Researcher: The target is the DUF3293 domain-containing protein from Catenovulum agarivorans, possibly just one domain of it.

Target sequence: MESLWQVYKSVYFELSQPLSAQLDFAIVTAHNPLGQICSAGQNATLDRLLQAEIVALSVPYRSLVGCDLQKSHMEKSWAVAVDKAVAIQLAKNYQQNALYWVSCDQLYLVPAMIGDGYRQELVGRFSDRVVSNYDFEQLAAI

Starting minibinder: SQLERLLAKLNPELVEFMRRRLREEGFTEDEVELLILEAFFFYPVRSEDDAERIVQEFVAEARARR

Here is the predicted structure of the unmutated complex.
Amino acid sequence: MESLWQVYKSVYFELSQPLSAQLDFAIVTAHNPLGQICSAGQNATLDRLLQAEIVALSVPYRSLVGCDLQKSHMEKSWAVAVDKAVAIQLAKNYQQNALYWVSCDQLYLVPAMIGDGYRQELVGRFSDRVVSNYDFEQLAAI
Amino acid sequence: SQLERLLAKLNPELVEFMRRRLREEGFTEDEVELLILEAFFFYPVRSEDDAERIVQEFVAEARARR
Repeated sequence: MESLWQVYKSVYFELSQPLSAQLDFAIVTAHNPLGQICSAGQNATLDRLLQAEIVALSVPYRSLVGCDLQKSHMEKSWAVAVDKAVAIQLAKNYQQNALYWVSCDQLYLVPAMIGDGYRQELVGRFSDRVVSNYDFEQLAAI
Repeated sequence: SQLERLLAKLNPELVEFMRRRLREEGFTEDEVELLILEAFFFYPVRSEDDAERIVQEFVAEARARR
């Protein structure tokens, strides 16, 4: 019975490489426009288009997976260091109900297509929502 | 000027340190701004020592691509 907004507030992010969150960034997916479940092939096509658009922006980006804590629902997503207005338009171009914004480790849920009844909401700290998804020894020393 | 707006939000002393070091290593001006932003996106950059380690990582990556 939860609204989509309430579901989005419970997000976790699966990362294979660190993000320091010293730079403001958005997290955007192309999966499942308007919250409608699409096939793996449809979502892969949308993801490829989104990726190409992000690459063309010439800003820092990294893929990650947006998920619930149990990982029963997983959506490939992109952390992208762009202006918030650019990120909102990017989400709307892929008919996403909402996107995430991270600033100073604060995680915000930001409305895009979900409708006028919603306003940006602080939903937690980004660092608290990161889950390690691998036992990899990614031993790239700085 | 999106890169400039993003850079303006960072510690200016660390940004200028990284700009100088990356230029010294032969990166182009277009590469320099993006690399600085990548440093702050991926790693905690709190000091010149942090910044220098990351510059060396970028240098190593660039050499490996040749």

Modeller: All structures and binding changes here are computed, and none has been confirmed by measurement.

Researcher: Round one is V45I, in a binder loop. Val45 hydrogen-bonds through its backbone to the target's Gln22. What happens?

Modeller: The mutation is predicted to be neutral, so the starting design remains the baseline. Ile45 keeps the bond, which needs no particular side chain.

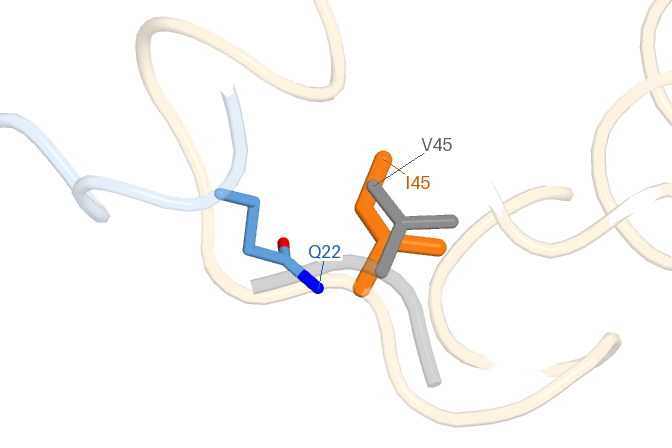
V45I beside the target's Gln22, with the old side chain gray, the new one orange and target residues blue. The close-ups each come from a single predicted structure, whose polar contacts are dashed; the text goes by what most predictions agree on, which may be fewer bonds.

Researcher: What about L6Q, in helix 1? Leu6 only grazes the target's Leu23, Ala81, Val82 and Asp83.

Modeller: Computed binding goes up, and L6Q joins the baseline. Gln6 hydrogen-bonds to the backbone of the target's Asp24, which leucine's side chain cannot do. That probably outweighs the loss of binder Val45's bond.

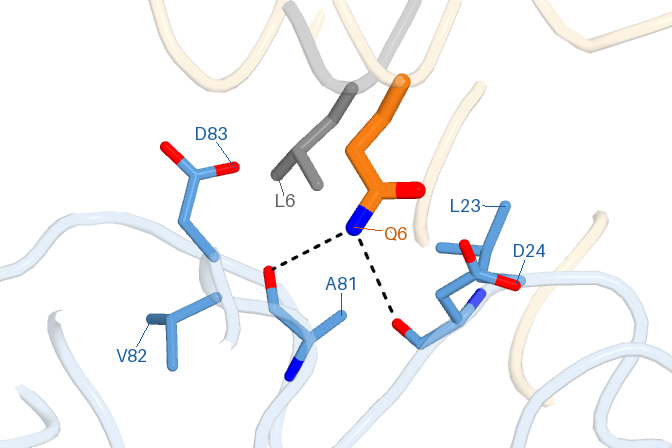
L6Q with the target's Leu23, Asp24, Ala81, Val82 and Asp83.

Researcher: Next is L10V+L37M+R46W+E57H. Leu10 and Leu37 rest on the target's Leu23, and Leu37 also on its Pro60. Arg46 and Glu57 have no stable contacts.

Modeller: The set is predicted to be strongly deleterious. Trp46 reaches the target's Gln22 and His57 its Ile142, but Val10 and Met37 largely let go of Leu23. Looser hydrophobic packing may be responsible, though no mutation is isolated.

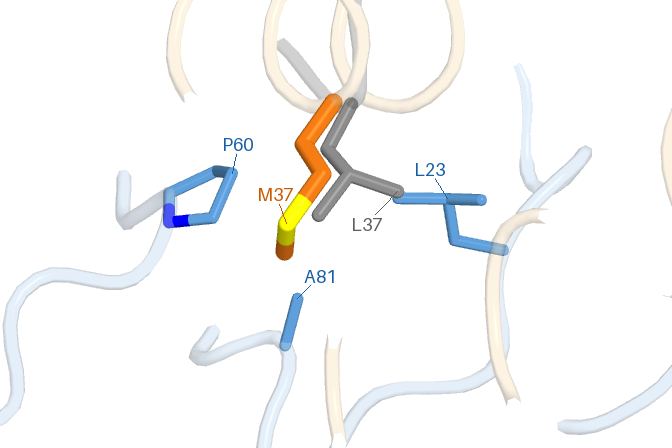
L37M with the target's Leu23, Pro60 and Ala81.

Researcher: And L37F+E38R+F41A+Y43R? Leu37 and Glu38 meet the target's Pro60, Tyr43 its Pro18 and Ser20, and Phe41 its Leu19, Leu23, Phe25, Pro60, Tyr61 and Ala79.

Modeller: Computed binding goes down sharply, and the binder shifts. Ala41 touches only Pro60, while binder Phe42 moves onto Leu19 and Phe25. Removing the ring from this hydrophobic patch is a plausible cause, among several changes.

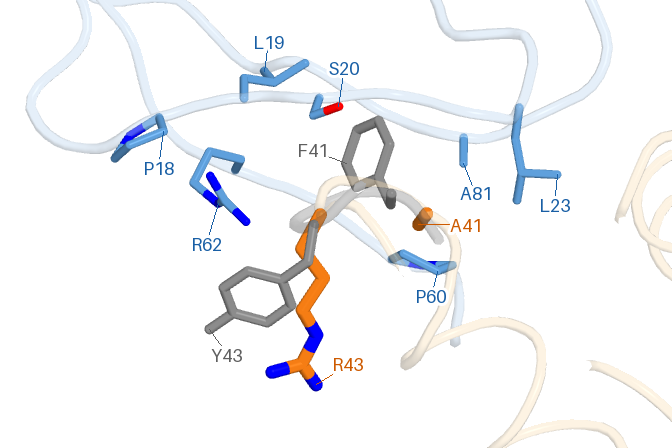
F41A and Y43R with target residues including Leu19, Ser20, Leu23 and Pro60.

Researcher: How does K9E fare? Lys9, in helix 1, forms a salt bridge with the target's Asp24.

Modeller: It is predicted to be deleterious. Glu9 finds no lasting partner, and binder Gln2 loses its bond to the target's Asp83. The reversed charge probably repels Asp24.

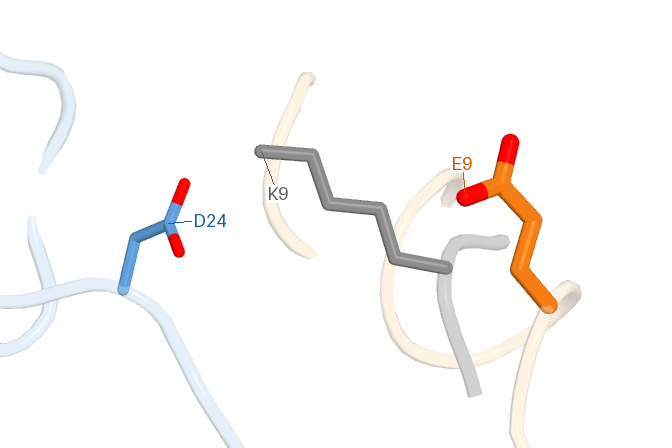
K9E beside the target's Asp24.

Researcher: Then F40R, in helix 3. Phe40 lies against the target's Gln22, and its backbone bonds to the target's Ser20.

Modeller: Computed binding goes down a long way. No reliable binding arrangement emerges, so the contacts cannot tell us why.

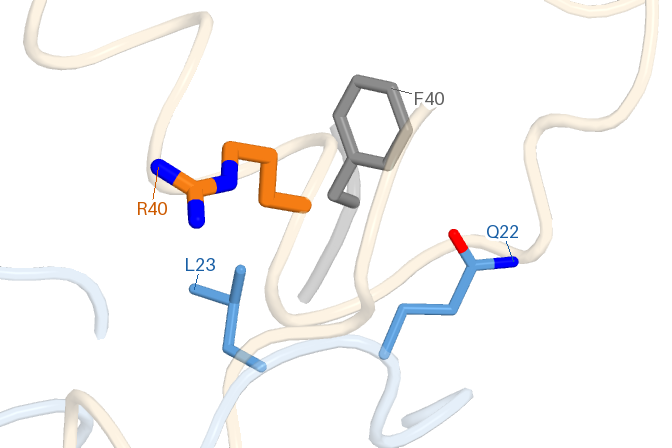
F40R overlaid on the baseline's pose, with the target's Gln22 and Leu23.

Researcher: What does Q2F do? Gln2, in helix 1, sits on the target's Val82 and Asp83 and bonds to Asp83's backbone.

Modeller: It is predicted to be neutral and is not kept. Phe2 gives up the bond but adds the target's Ala81 and Trp101, apparently an even trade.

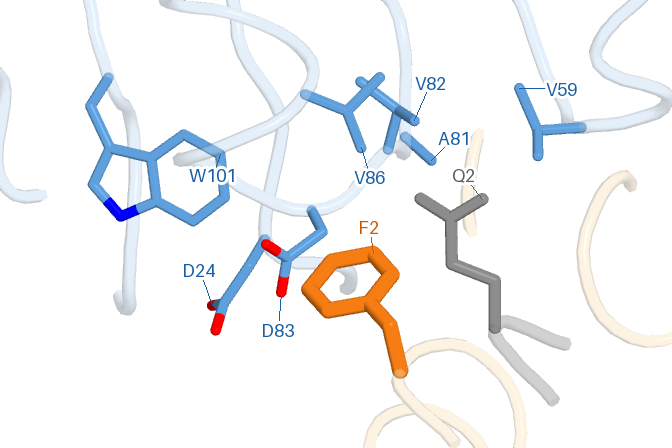
Q2F with target residues including Ala81, Val82, Asp83 and Trp101.

Researcher: And Y43F? Loop residue Tyr43 touches the target's Pro18 and bonds through its own backbone to the target's Ser20.

Modeller: Computed binding holds steady, as does the baseline. The Pro18 contact goes, the Ser20 bond stays and binder Val45 regains its bond. The hydroxyl seems dispensable.

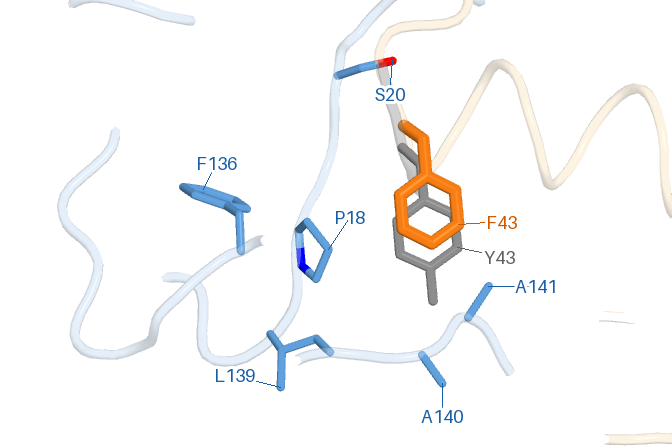
Y43F with target residues including Pro18 and Ser20.

Researcher: Now F40T, replacing the ring that lies against the target's Gln22.

Modeller: The predicted effect is strongly deleterious. Thr40 keeps the backbone bond to Ser20 but loses the Gln22 packing. Since arginine also fares badly, the ring probably matters, either at the interface or in supporting the binder's fold.

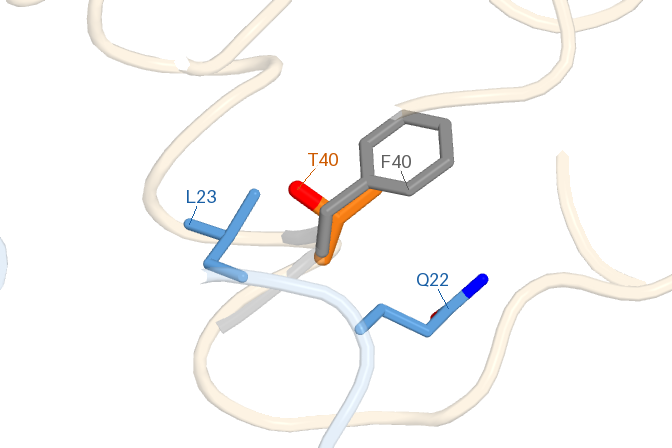
F40T with the target's Gln22 and Leu23.

Researcher: What about F42W, in helix 3? Phe42 leans on the target's Arg62 and shares a backbone bond with its Ser20.

Modeller: This is predicted to be beneficial and enters the baseline. Trp42 keeps both contacts and adds bonds to the backbones of the target's Leu19 and Tyr61. Its indole NH, which phenylalanine lacks, can donate the Tyr61 bond, a likely source of the gain.

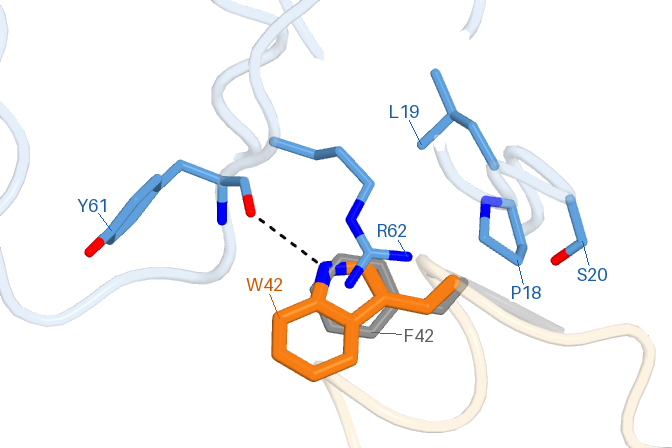
F42W with the target's Pro18, Leu19, Ser20, Tyr61 and Arg62.

Researcher: Next, P44N. Loop residue Pro44 now nestles against the target's Ser20.

Modeller: Computed binding goes down steeply. Asn44 only brushes Ser20 and Gln22, and binder Phe41 loses a backbone bond to the target's Ala21. Proline's rigidity may hold this stretch in shape.

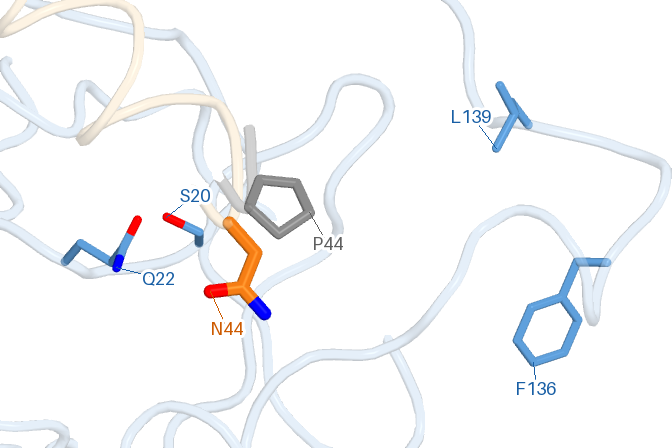
P44N with target residues including Ser20 and Gln22.

Researcher: How about Q2Y+K9H+L37M+S47W? Gln2 bonds to the target's Asp83, Lys9 pairs with its Asp24, and Leu37 touches its Leu23 and Pro60. Ser47 has no regular partner.

Modeller: Together they are predicted to be highly deleterious. Tyr2 packs without the bond, Met37 keeps both partners and Trp47 finds none. His9 loses the salt bridge, a suspect given K9E, though not separable here.

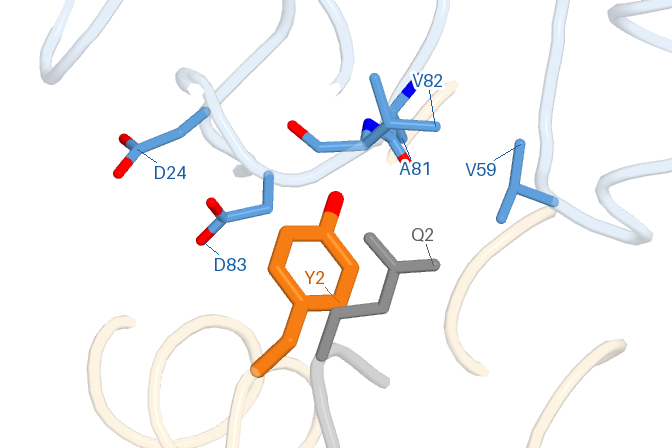
Q2Y with target residues including Ala81, Val82 and Asp83.

Researcher: And Q2L alone, where Gln2 meets the target's Val82 and Asp83?

Modeller: Computed binding goes down. Leu2 touches both but loses the hydrogen bond, and binder Phe41 and Pro44 also shed contacts. Unlike phenylalanine, leucine reaches no new surface, which may leave the loss uncompensated.

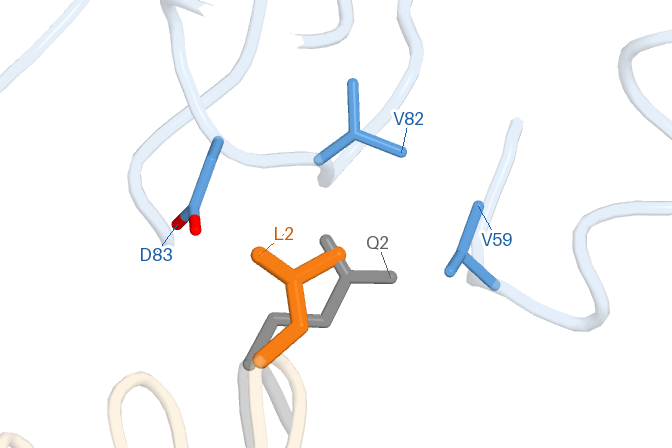
Q2L with the target's Val59, Val82 and Asp83.

Researcher: Now Q2A+L34Q+E38D+W42F. Gln2 bonds to the target's Asp83 and Trp42 to its Tyr61. Leu34 covers its Val59 and Pro60, and Glu38 also touches Pro60.

Modeller: The prediction is strongly deleterious. Ala2, Gln34 and Asp38 hardly reach the target, and Phe42 lacks the Tyr61 bond. Undoing F42W probably contributes, alongside the thinner packing.

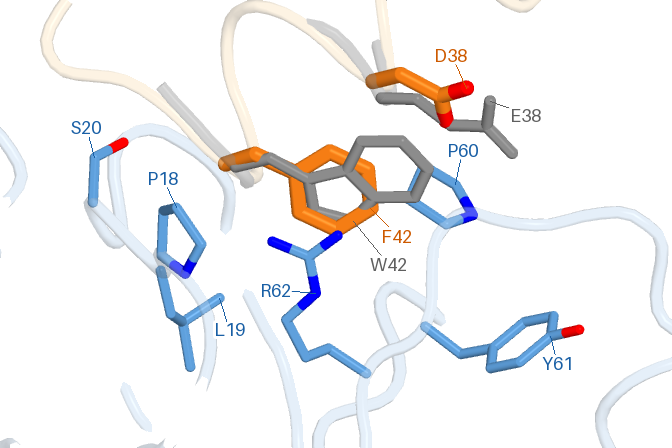
W42F and E38D with target residues including Pro60, Tyr61 and Arg62.

Researcher: What of Q2F+L3R+E38V+R46D? Gln2 meets the target's Val82 and Asp83, and Glu38 its Pro60. Leu3 skims its Ser58, Val59 and Pro60, while Arg46 has no lasting contact.

Modeller: Computed binding goes up, and all four join the baseline. Phe2 spreads over the target's Asp24, Ala81, Val82, Asp83 and Trp101, and Val38 offers Pro60 a nonpolar neighbor. Arg3 and Asp46 make little or no contact. Q2F alone is predicted to be neutral on an earlier baseline, so credit stays with the combination.

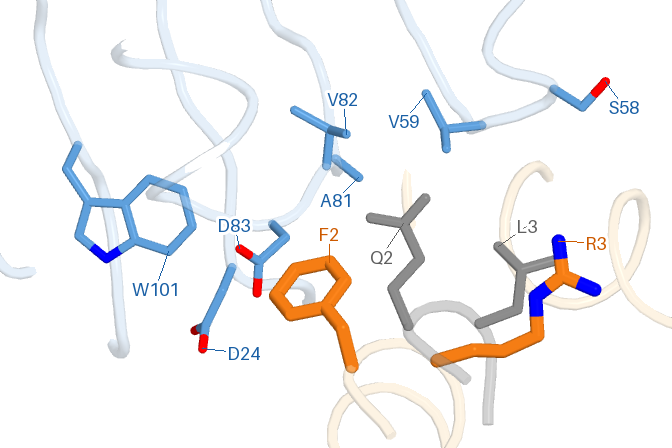
Q2F and L3R with target residues including Ser58, Val82, Asp83 and Trp101.

Researcher: Then E57N, in helix 4, where Glu57 has no steady hold on the target.

Modeller: The predicted effect is neutral, leaving the baseline unchanged. Asn57 touches the target's Ile142 and bonds to its backbone. That residue ends the chain and may be too mobile to offer much.

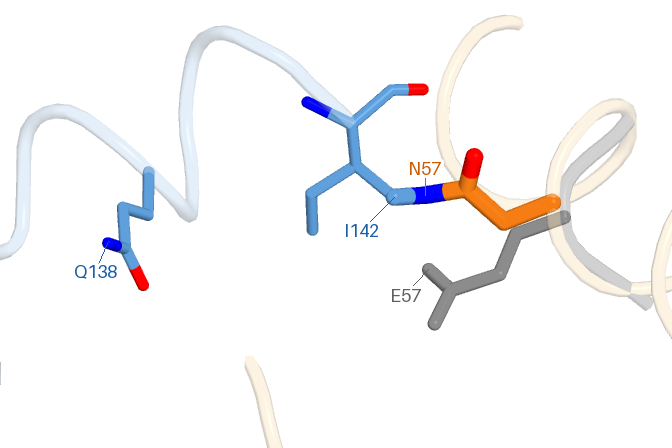
E57N with the target's Gln138 and Ile142.

Researcher: And L10Y+L37M+F41L+Y43W? Leu10 and Leu37 touch the target's Leu23, Phe41 fills its hydrophobic patch, and Tyr43 meets its Pro18 and Ser20.

Modeller: Computed binding goes down markedly. Tyr10 gains a bond to the target's Gln22, but Met37 leaves Leu23, Leu41 misses Ala79 and Ala81, and Trp43 loses the Ser20 bond. Any of these losses could contribute.

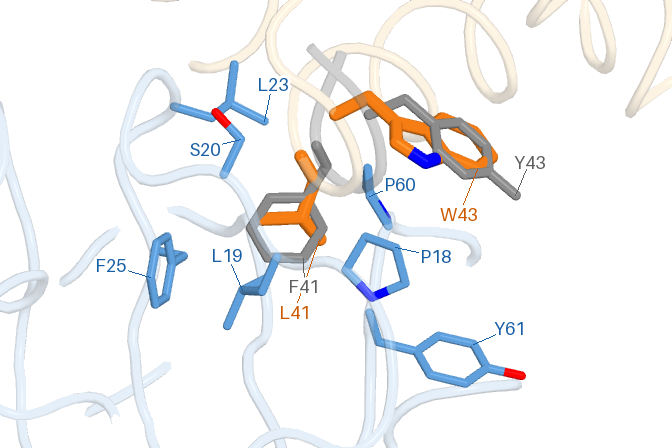
F41L and Y43W with target residues including Pro18, Ser20, Leu23 and Phe25.

Researcher: What about R3A+L34D+F41Y+I54L? Arg3 grazes the target's Ser58, Leu34 covers its Ser58, Val59 and Pro60, and Phe41 occupies the patch. Ile54 has no stable target contact.

Modeller: This is predicted to be severely deleterious, with the binder repositioned. Ala3 meets Pro60, but Asp34 disengages. Tyr41 bonds to the target's Asp24 backbone and leaves Leu19 and Phe25. Polar groups may suit these nonpolar sites poorly, though neither is tested alone.

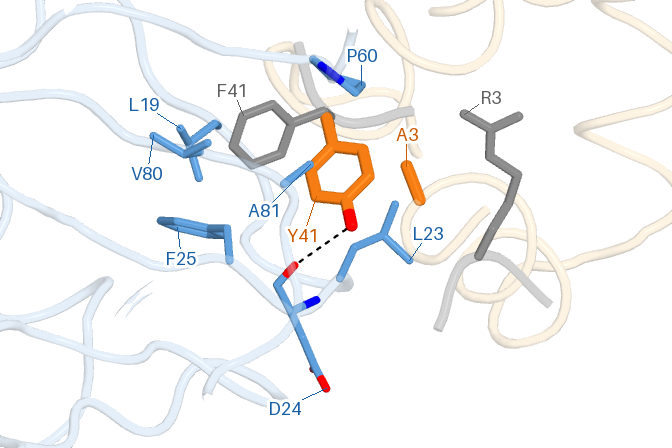
F41Y and R3A with target residues including Leu23, Asp24, Phe25 and Pro60.

Researcher: Which design comes out best?

Modeller: The one carrying Q2F+L3R+L6Q+E38V+F42W+R46D. Its predicted binding is far better than the start's, with a confidently modelled interface.

Final sequence: SFRERQLAKLNPELVEFMRRRLREEGFTEDEVELLILVAFFWYPVDSEDDAERIVQEFVAEARARR

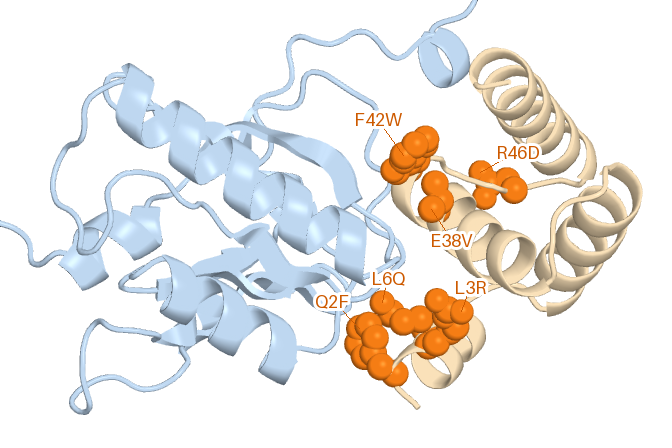
The final complex, with the target pale blue, the binder pale orange and changed side chains as orange spheres.

Researcher: What does this target want from a binder?

Modeller: The predictions favor a hydrophobic center, with binder Phe41 against the target's Leu19, Leu23, Phe25 and Pro60, flanked by Leu10, Leu34 and Leu37. That evidence comes from contacts and combined mutations.

Single mutations support hydrogen-bond donors for the target's backbone, Gln6 for Asp24 and Trp42 for Tyr61, plus positively charged Lys9 beside Asp24. They also favor keeping Phe40 and Pro44 around the binder's backbone bonds to the target's Ser20. Binder position 2 accepts glutamine or phenylalanine, and conservative swaps at 43 and 45 are tolerated.

The predictions argue against an acid at position 9, leucine at 2, replacing Phe40 or Pro44 with polar residues and, less certainly, shrinking or adding polarity to the hydrophobic center.